Interviewer: What surface does the nanobody cover on this MaoC-like domain-containing protein from Burkholderiales?

Target: MQNETTLKAGATMSFRKTMTVAEQAFFTGISGNLAPLHVDAAAAREAGFTNMLSFEMAVLALASTCLNRIAGKAWRLGKLDLAFDAPVVVGSTIEAIATVTGVAATALTFDVRCVIDTEDGGRQVIGGTAAMLPLVG

Starting nanobody: QVQLVQSGGGLVQAGGSLRLSCAASVRISSLLLMGWYRQAPGKQRELVADIFSRGFIRYADSGKGRFTISRDNAKNTVYLQMNRLKPEDTAVYYCHAHNRGDNVEGAWGQGTQVTVSS

Structure prediction before any mutation:
């Protein structure tokens, strides 16, 4: 049974997570991606960063939590159309936010962003849109 | 629960200006962000602009260069200055705020109609 009474344009959800070396190691194993900027702190420092770069797709995965919390069990992720606006270093705390922009029988559409909330200014690191499609049963 | 009270809006001729205001029931420095979405009849709700609590601003392309978001922390209020308005800016404008944290839902104002006549 879908919960149709809470699924409207304007529904929003956030999810907050610190992306530590543990998350980095896990995603390295999942992806097999050994690019030095992601797995070698010395290489990242040589390139001017304070630590290895988080994987863009691992940061993006935090938004999927928001999408599923809003949409519930009758929907699956269908499309992402977004940009990775800035690099993220390992150790950063990310807040993912999703906002429903449209509700139809064939799709839910969302505004999606991920941000770093720091003392010297907030920064968007991911921005764009998403669509979820009905499960095919 | 964060409460948002909107003011401003109304009817204006194309080329004119309006200022929308949104007052929050909490200190806006404690929120992650505040801003504005709009929804025209038959269309999806879309971002207009928002401001991150530490100052980063996001503008949608449709109003970039014409709209300015600002805030007054002492009054717990966020403003949207809309200049050189076009008929396609006609919509209900909704103030939006989001708390910091995990598993947090956002808040919305009651909506205000902006109508731009040609």

Designer: Mostly a face of beta strands and its adjoining loops, with hydrophobic I97 and V115 among charged residues such as E95, D111 and R113. Numbering runs sequentially along each chain, without an antibody scheme. All structures and binding effects here are computed, not measured.

Interviewer: Take L32F+D102E. In the binder's CDR1, L32 rests on target E95, I97 and V115, while D102 in CDR3 grazes target R16. Is this bad news for predicted binding?

Designer: Yes, predicted binding suffers. No reliable pose emerges, so contacts can't explain the loss.

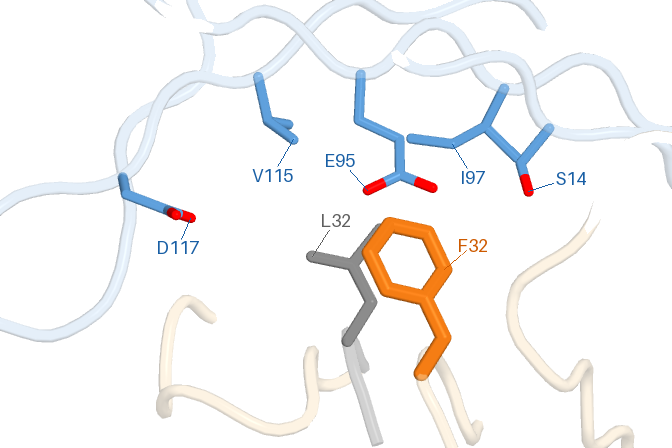
L32F near target E95, I97 and V115, with the old side chain gray, the new one orange and target residues blue. Dashes in these pictures mark polar contacts in a single prediction; the discussion ignores those that don't recur across predictions.

Interviewer: In CDR3, N99 has no steady partner and N103 hydrogen-bonds to target R69. Would N99T+N103Y be expected to raise or lower binding?

Designer: Neither, according to the prediction, so the start remains the running best. T99 brushes target S14 and Y103 brushes M13. The R69 bond appears dispensable.

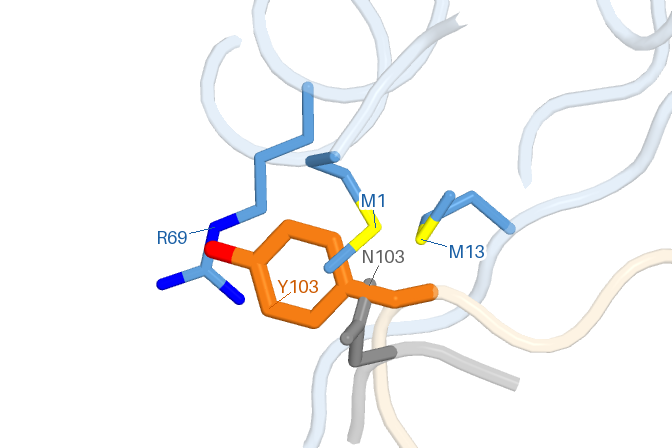
N103Y near target M1, M13 and R69, with the old binder laid onto the new pose.

Interviewer: R54G+F56I+D102E changes D102 and two CDR2 residues: R54 salt-bridges target D117, and F56 lies against G122 and Q124. Does it retain, exceed or fall short of the running best?

Designer: It falls short in the prediction, with no trustworthy pose. Losing the salt bridge may matter, but the mutations can't be separated.

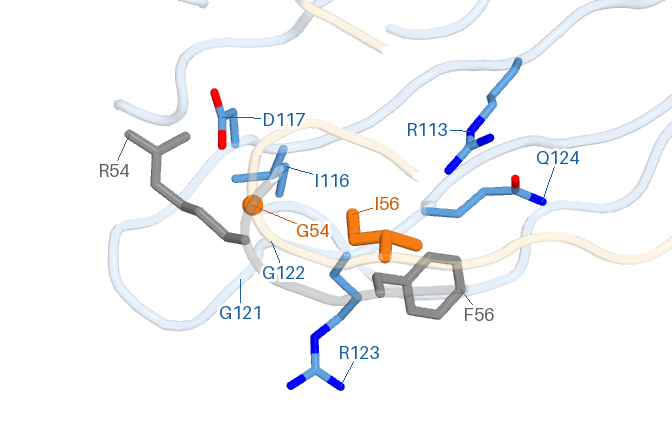
R54G+F56I near target D117, G122 and Q124.

Interviewer: In CDR3, H98 contacts target T12 and I97, and G106 skims T12. Does H98G+G106S compromise recognition?

Designer: No, predicted recognition is about the same, and the start stays. G98 has no steady contact, but S106 hydrogen-bonds to the backbone of target G10, possibly compensating.

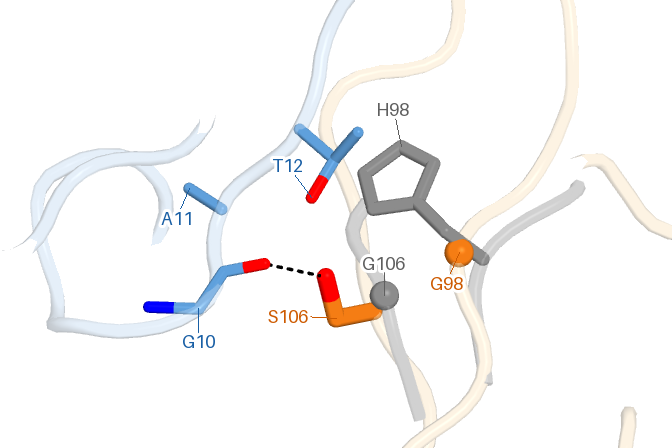
H98G+G106S near target G10, A11 and T12, with the old binder laid onto the new pose.

Interviewer: L32 sits on target E95, I97 and V115, and CDR3's G101 just reaches S14 and E95. What's the verdict on L32K+G101W?

Designer: Unfavourable, with far weaker predicted binding and no dependable pose. A charge against hydrophobic residues could be costly, as could bulk replacing glycine.

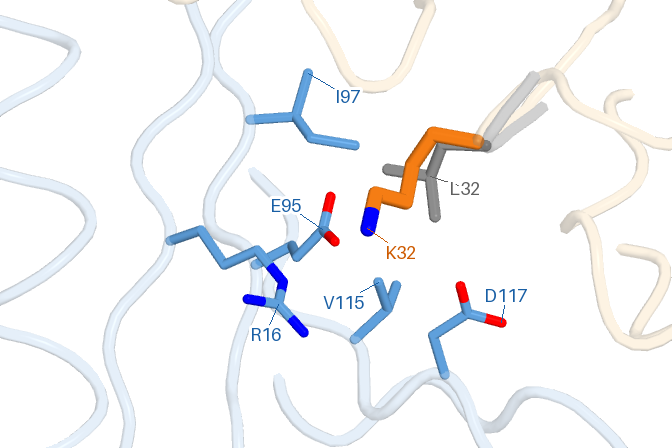
L32K near target E95, I97 and V115, with the variant laid onto the earlier pose.

Interviewer: F52 in CDR2 covers target V115, I116, D117 and G122, and V104 in CDR3 makes a backbone hydrogen bond to S14. Good or bad for predicted binding: F52L+V104I?

Designer: Good, by a large predicted margin, making this the running best. The pose shifts. L52 meets target I97 and R113, while I104 nestles against A11, T12 and I70 and bonds backbone to backbone with T12. Both aliphatic side chains plausibly fit this arrangement well, though neither can take sole credit.

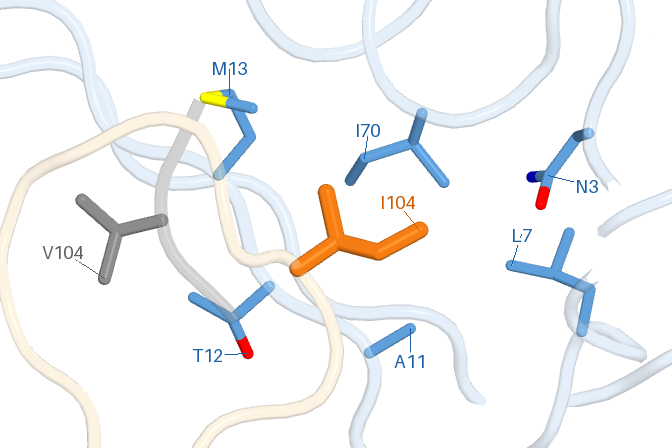
V104I near target A11, T12 and I70, with the old binder laid onto the new pose.

Interviewer: Binder L32 now touches target S14 and I97, CDR2's R58 salt-bridges D111 beside R113, and D102 grazes M13. Is L32F+R58A+D102G bad news?

Designer: Yes, predicted binding suffers badly. F32 keeps leucine's partners, but A58 hardly reaches target D111, and G102 has no steady contact. The missing salt bridge is a reasonable suspect.

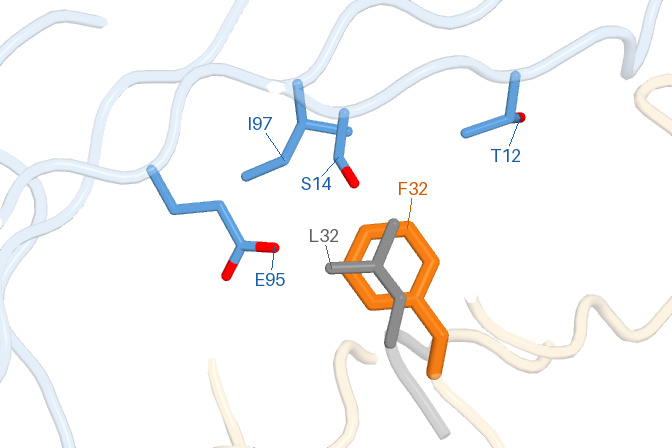
L32F near target S14 and I97.

Interviewer: Binder I57 and N99 have no steady partners, while H98 leans on target T12 and hydrogen-bonds to its backbone. Would I57A+H98N+N99E be expected to raise or lower binding?

Designer: It is predicted to raise it, and this becomes the running best. N98 still contacts target T12, without the hydrogen bond, and A57 and E99 remain unengaged. Binder H96 gains target G10 and I104 gains M13, but the contacts offer no clear explanation.

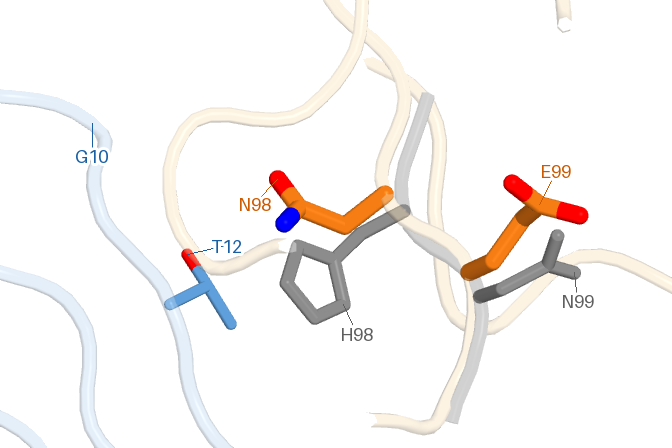
H98N+N99E near target G10 and T12.

Interviewer: L32 rests on target S14 and I97, and CDR3's H96 on G10. How does L32N+H96N compare with the running best?

Designer: It falls far short in the prediction. N32 hydrogen-bonds to target E95 but leaves I97, and N96 scarcely reaches G10. A polar bond may be poor payment for lost hydrophobic packing.

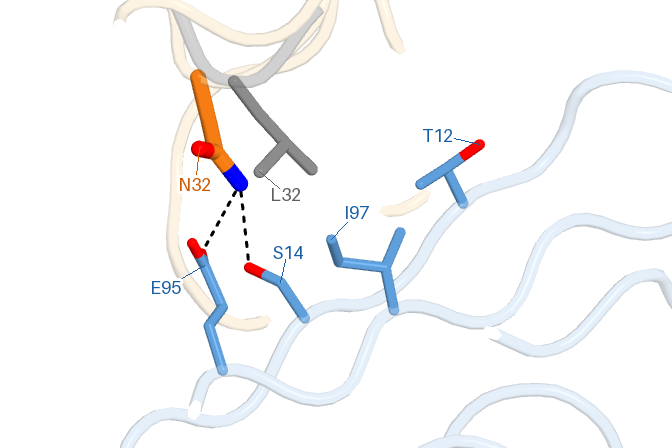
L32N near target S14, E95 and I97.

Interviewer: CDR1's L33 skims target T12 and R113, CDR3's R100 salt-bridges E95 near R16, and D102 brushes M1. Does L33I+R100T+D102N compromise recognition?

Designer: Yes, predicted recognition is severely compromised. I33 keeps the same light contacts, N102 has no steady partner, and T100 only grazes target S14. Short, neutral threonine cannot replace the E95 salt bridge, which may explain the drop.

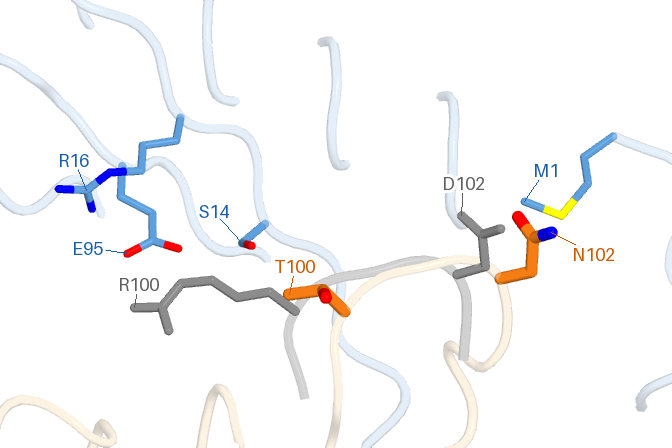
R100T+D102N near target M1, S14, R16 and E95.

Interviewer: L52 lies on target I97 and R113, and D102 barely reaches M1. What's the verdict on L52K+D102W?

Designer: Unfavourable, with weaker predicted binding. W102 contacts target M13 and R69. K52 touches I97 and V115 and salt-bridges E95 and D117, but approaches positive R16, while binder R54 loses its E95 bridge. Lysine may simply compete for an acid that already has partners.

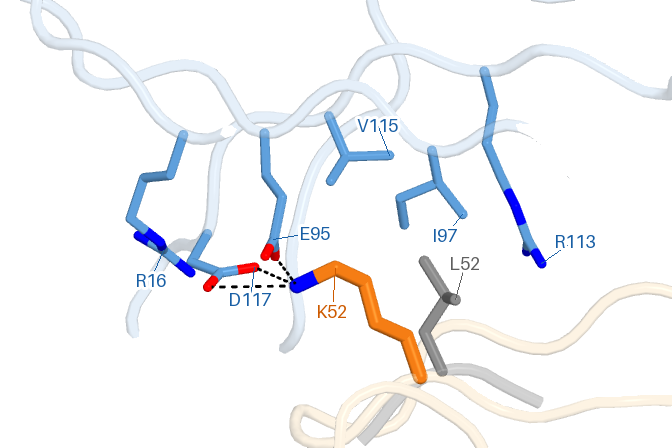
L52K near target R16, E95, I97 and D117.

Interviewer: L32 and L52 share target I97, also touching S14 and R113 respectively, and G101 skims M13. Good or bad: L32I+L52V+G101L?

Designer: Bad, and the predicted loss is large. I32 adds target T12 and M13, V52 keeps only I97, and L101 finds no steady partner. Valine may be too short, or the loop may need glycine's flexibility.

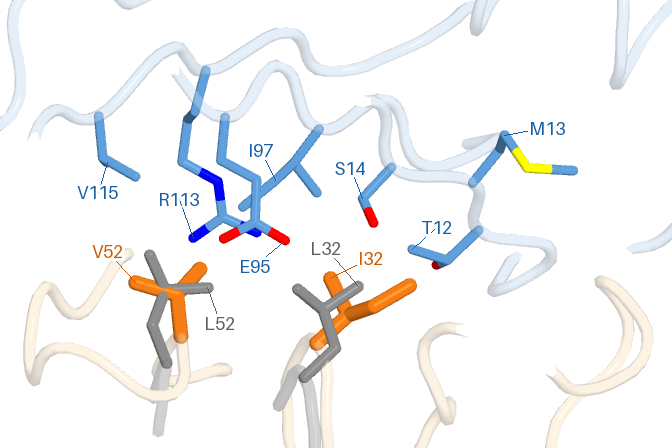
L32I+L52V near target T12, S14, I97 and R113.

Interviewer: H96 sits against target G10, and CDR3's E105 grazes T6. Is H96Q+E105T bad news?

Designer: Yes, predicted binding suffers, even though Q96 hydrogen-bonds to the backbone of target G10 and T105 pairs backbones with T12. Binder R45 loses its bond to target A9, and L52 loses R113, so the new bonds may come at the expense of the wider fit.

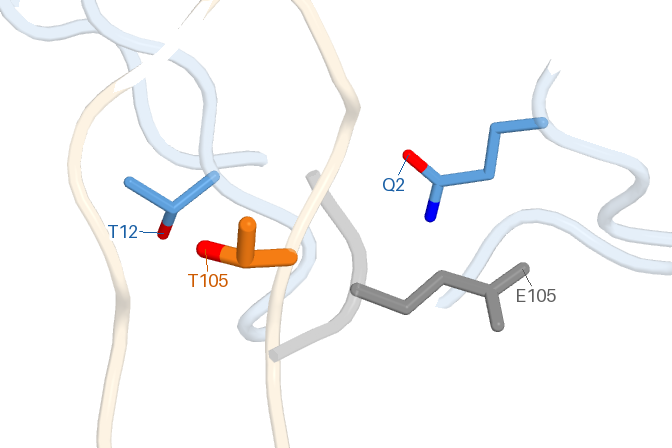
E105T near target Q2 and T12, with the old binder laid onto the new pose.

Interviewer: L32 contacts target S14 and I97, while F56 covers V115, G122 and R123. Would L32Q+F56Y be expected to raise or lower binding?

Designer: It is predicted to lower it sharply. Q32 hydrogen-bonds to target S14 and E95, and Y56 to the backbone of Q124, but they give up I97 and V115 respectively. Again, polar bonds seem not to replace hydrophobic contact.

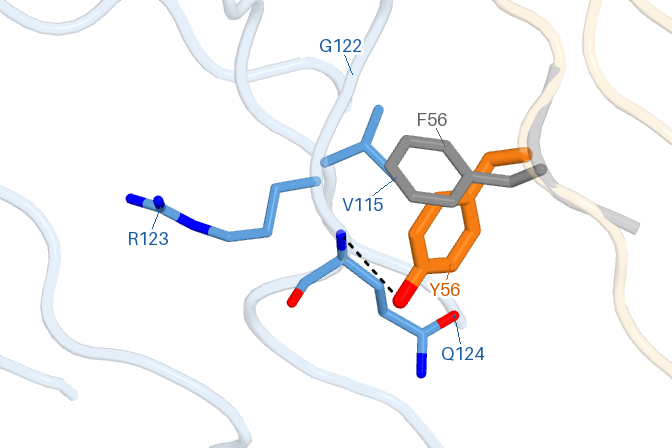
F56Y near target V115, G122, R123 and Q124.

Interviewer: R54 salt-bridges target E95 and D117, touches V115 and lies near R16, while F56 rests on V115, G122 and R123. Does R54S+F56I retain, exceed or fall short of the running best?

Designer: It exceeds it in the prediction and becomes the running best. S54 only brushes target G121 and G122, I56 keeps phenylalanine's partners, and L52 gains V115. Removing arginine may ease repulsion from R16 and let the hydrophobic residues settle. F56I also appears in a losing variant, but with different companions and before the pose shift, so its own effect is unknown.

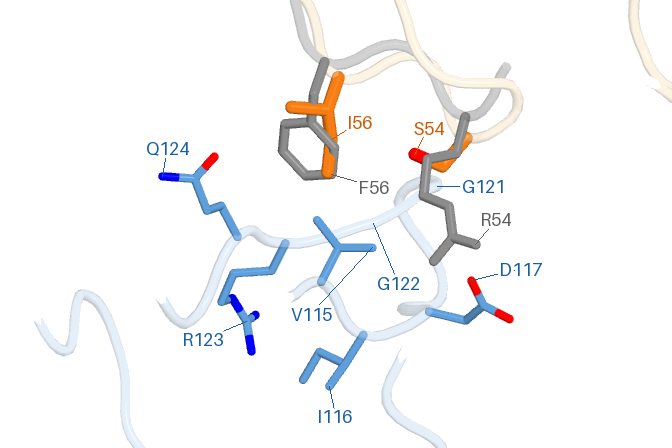
R54S+F56I near target V115, D117, G122 and R123.

Interviewer: Which design is best overall?

Designer: That one, carrying F52L+V104I, I57A+H98N+N99E and R54S+F56I. It has a confidently modelled interface and is predicted to bind far better than the start.

Final nanobody: QVQLVQSGGGLVQAGGSLRLSCAASVRISSLLLMGWYRQAPGKQRELVADILSSGIARYADSGKGRFTISRDNAKNTVYLQMNRLKPEDTAVYYCHANERGDNIEGAWGQGTQVTVSS

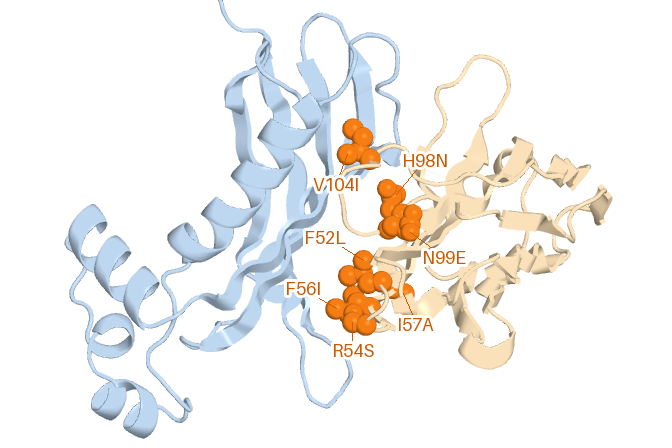
The whole final complex, with the target pale blue, the binder pale orange and side chains that differ from the start as orange spheres.

Interviewer: What does this target want from a binder?

Designer: The predictions favor aliphatic side chains over its strands: binder L32 and L52 on target I97, L52 and I56 on V115, and I104 against A11, T12, M13 and I70, with a backbone bond to T12. They also favor keeping the salt bridges from binder R58 to target D111, R100 to E95, and D50 to R113. Framework residues Y37, R45 and W108 support the interface along target K8 to G10, although they are never varied.

The predictions discourage replacing L32, shortening or charging L52, adding bulk at binder G101, and trading hydrophobic packing for extra polar bonds. Since every variant combines mutations, these lessons about single positions remain inferences.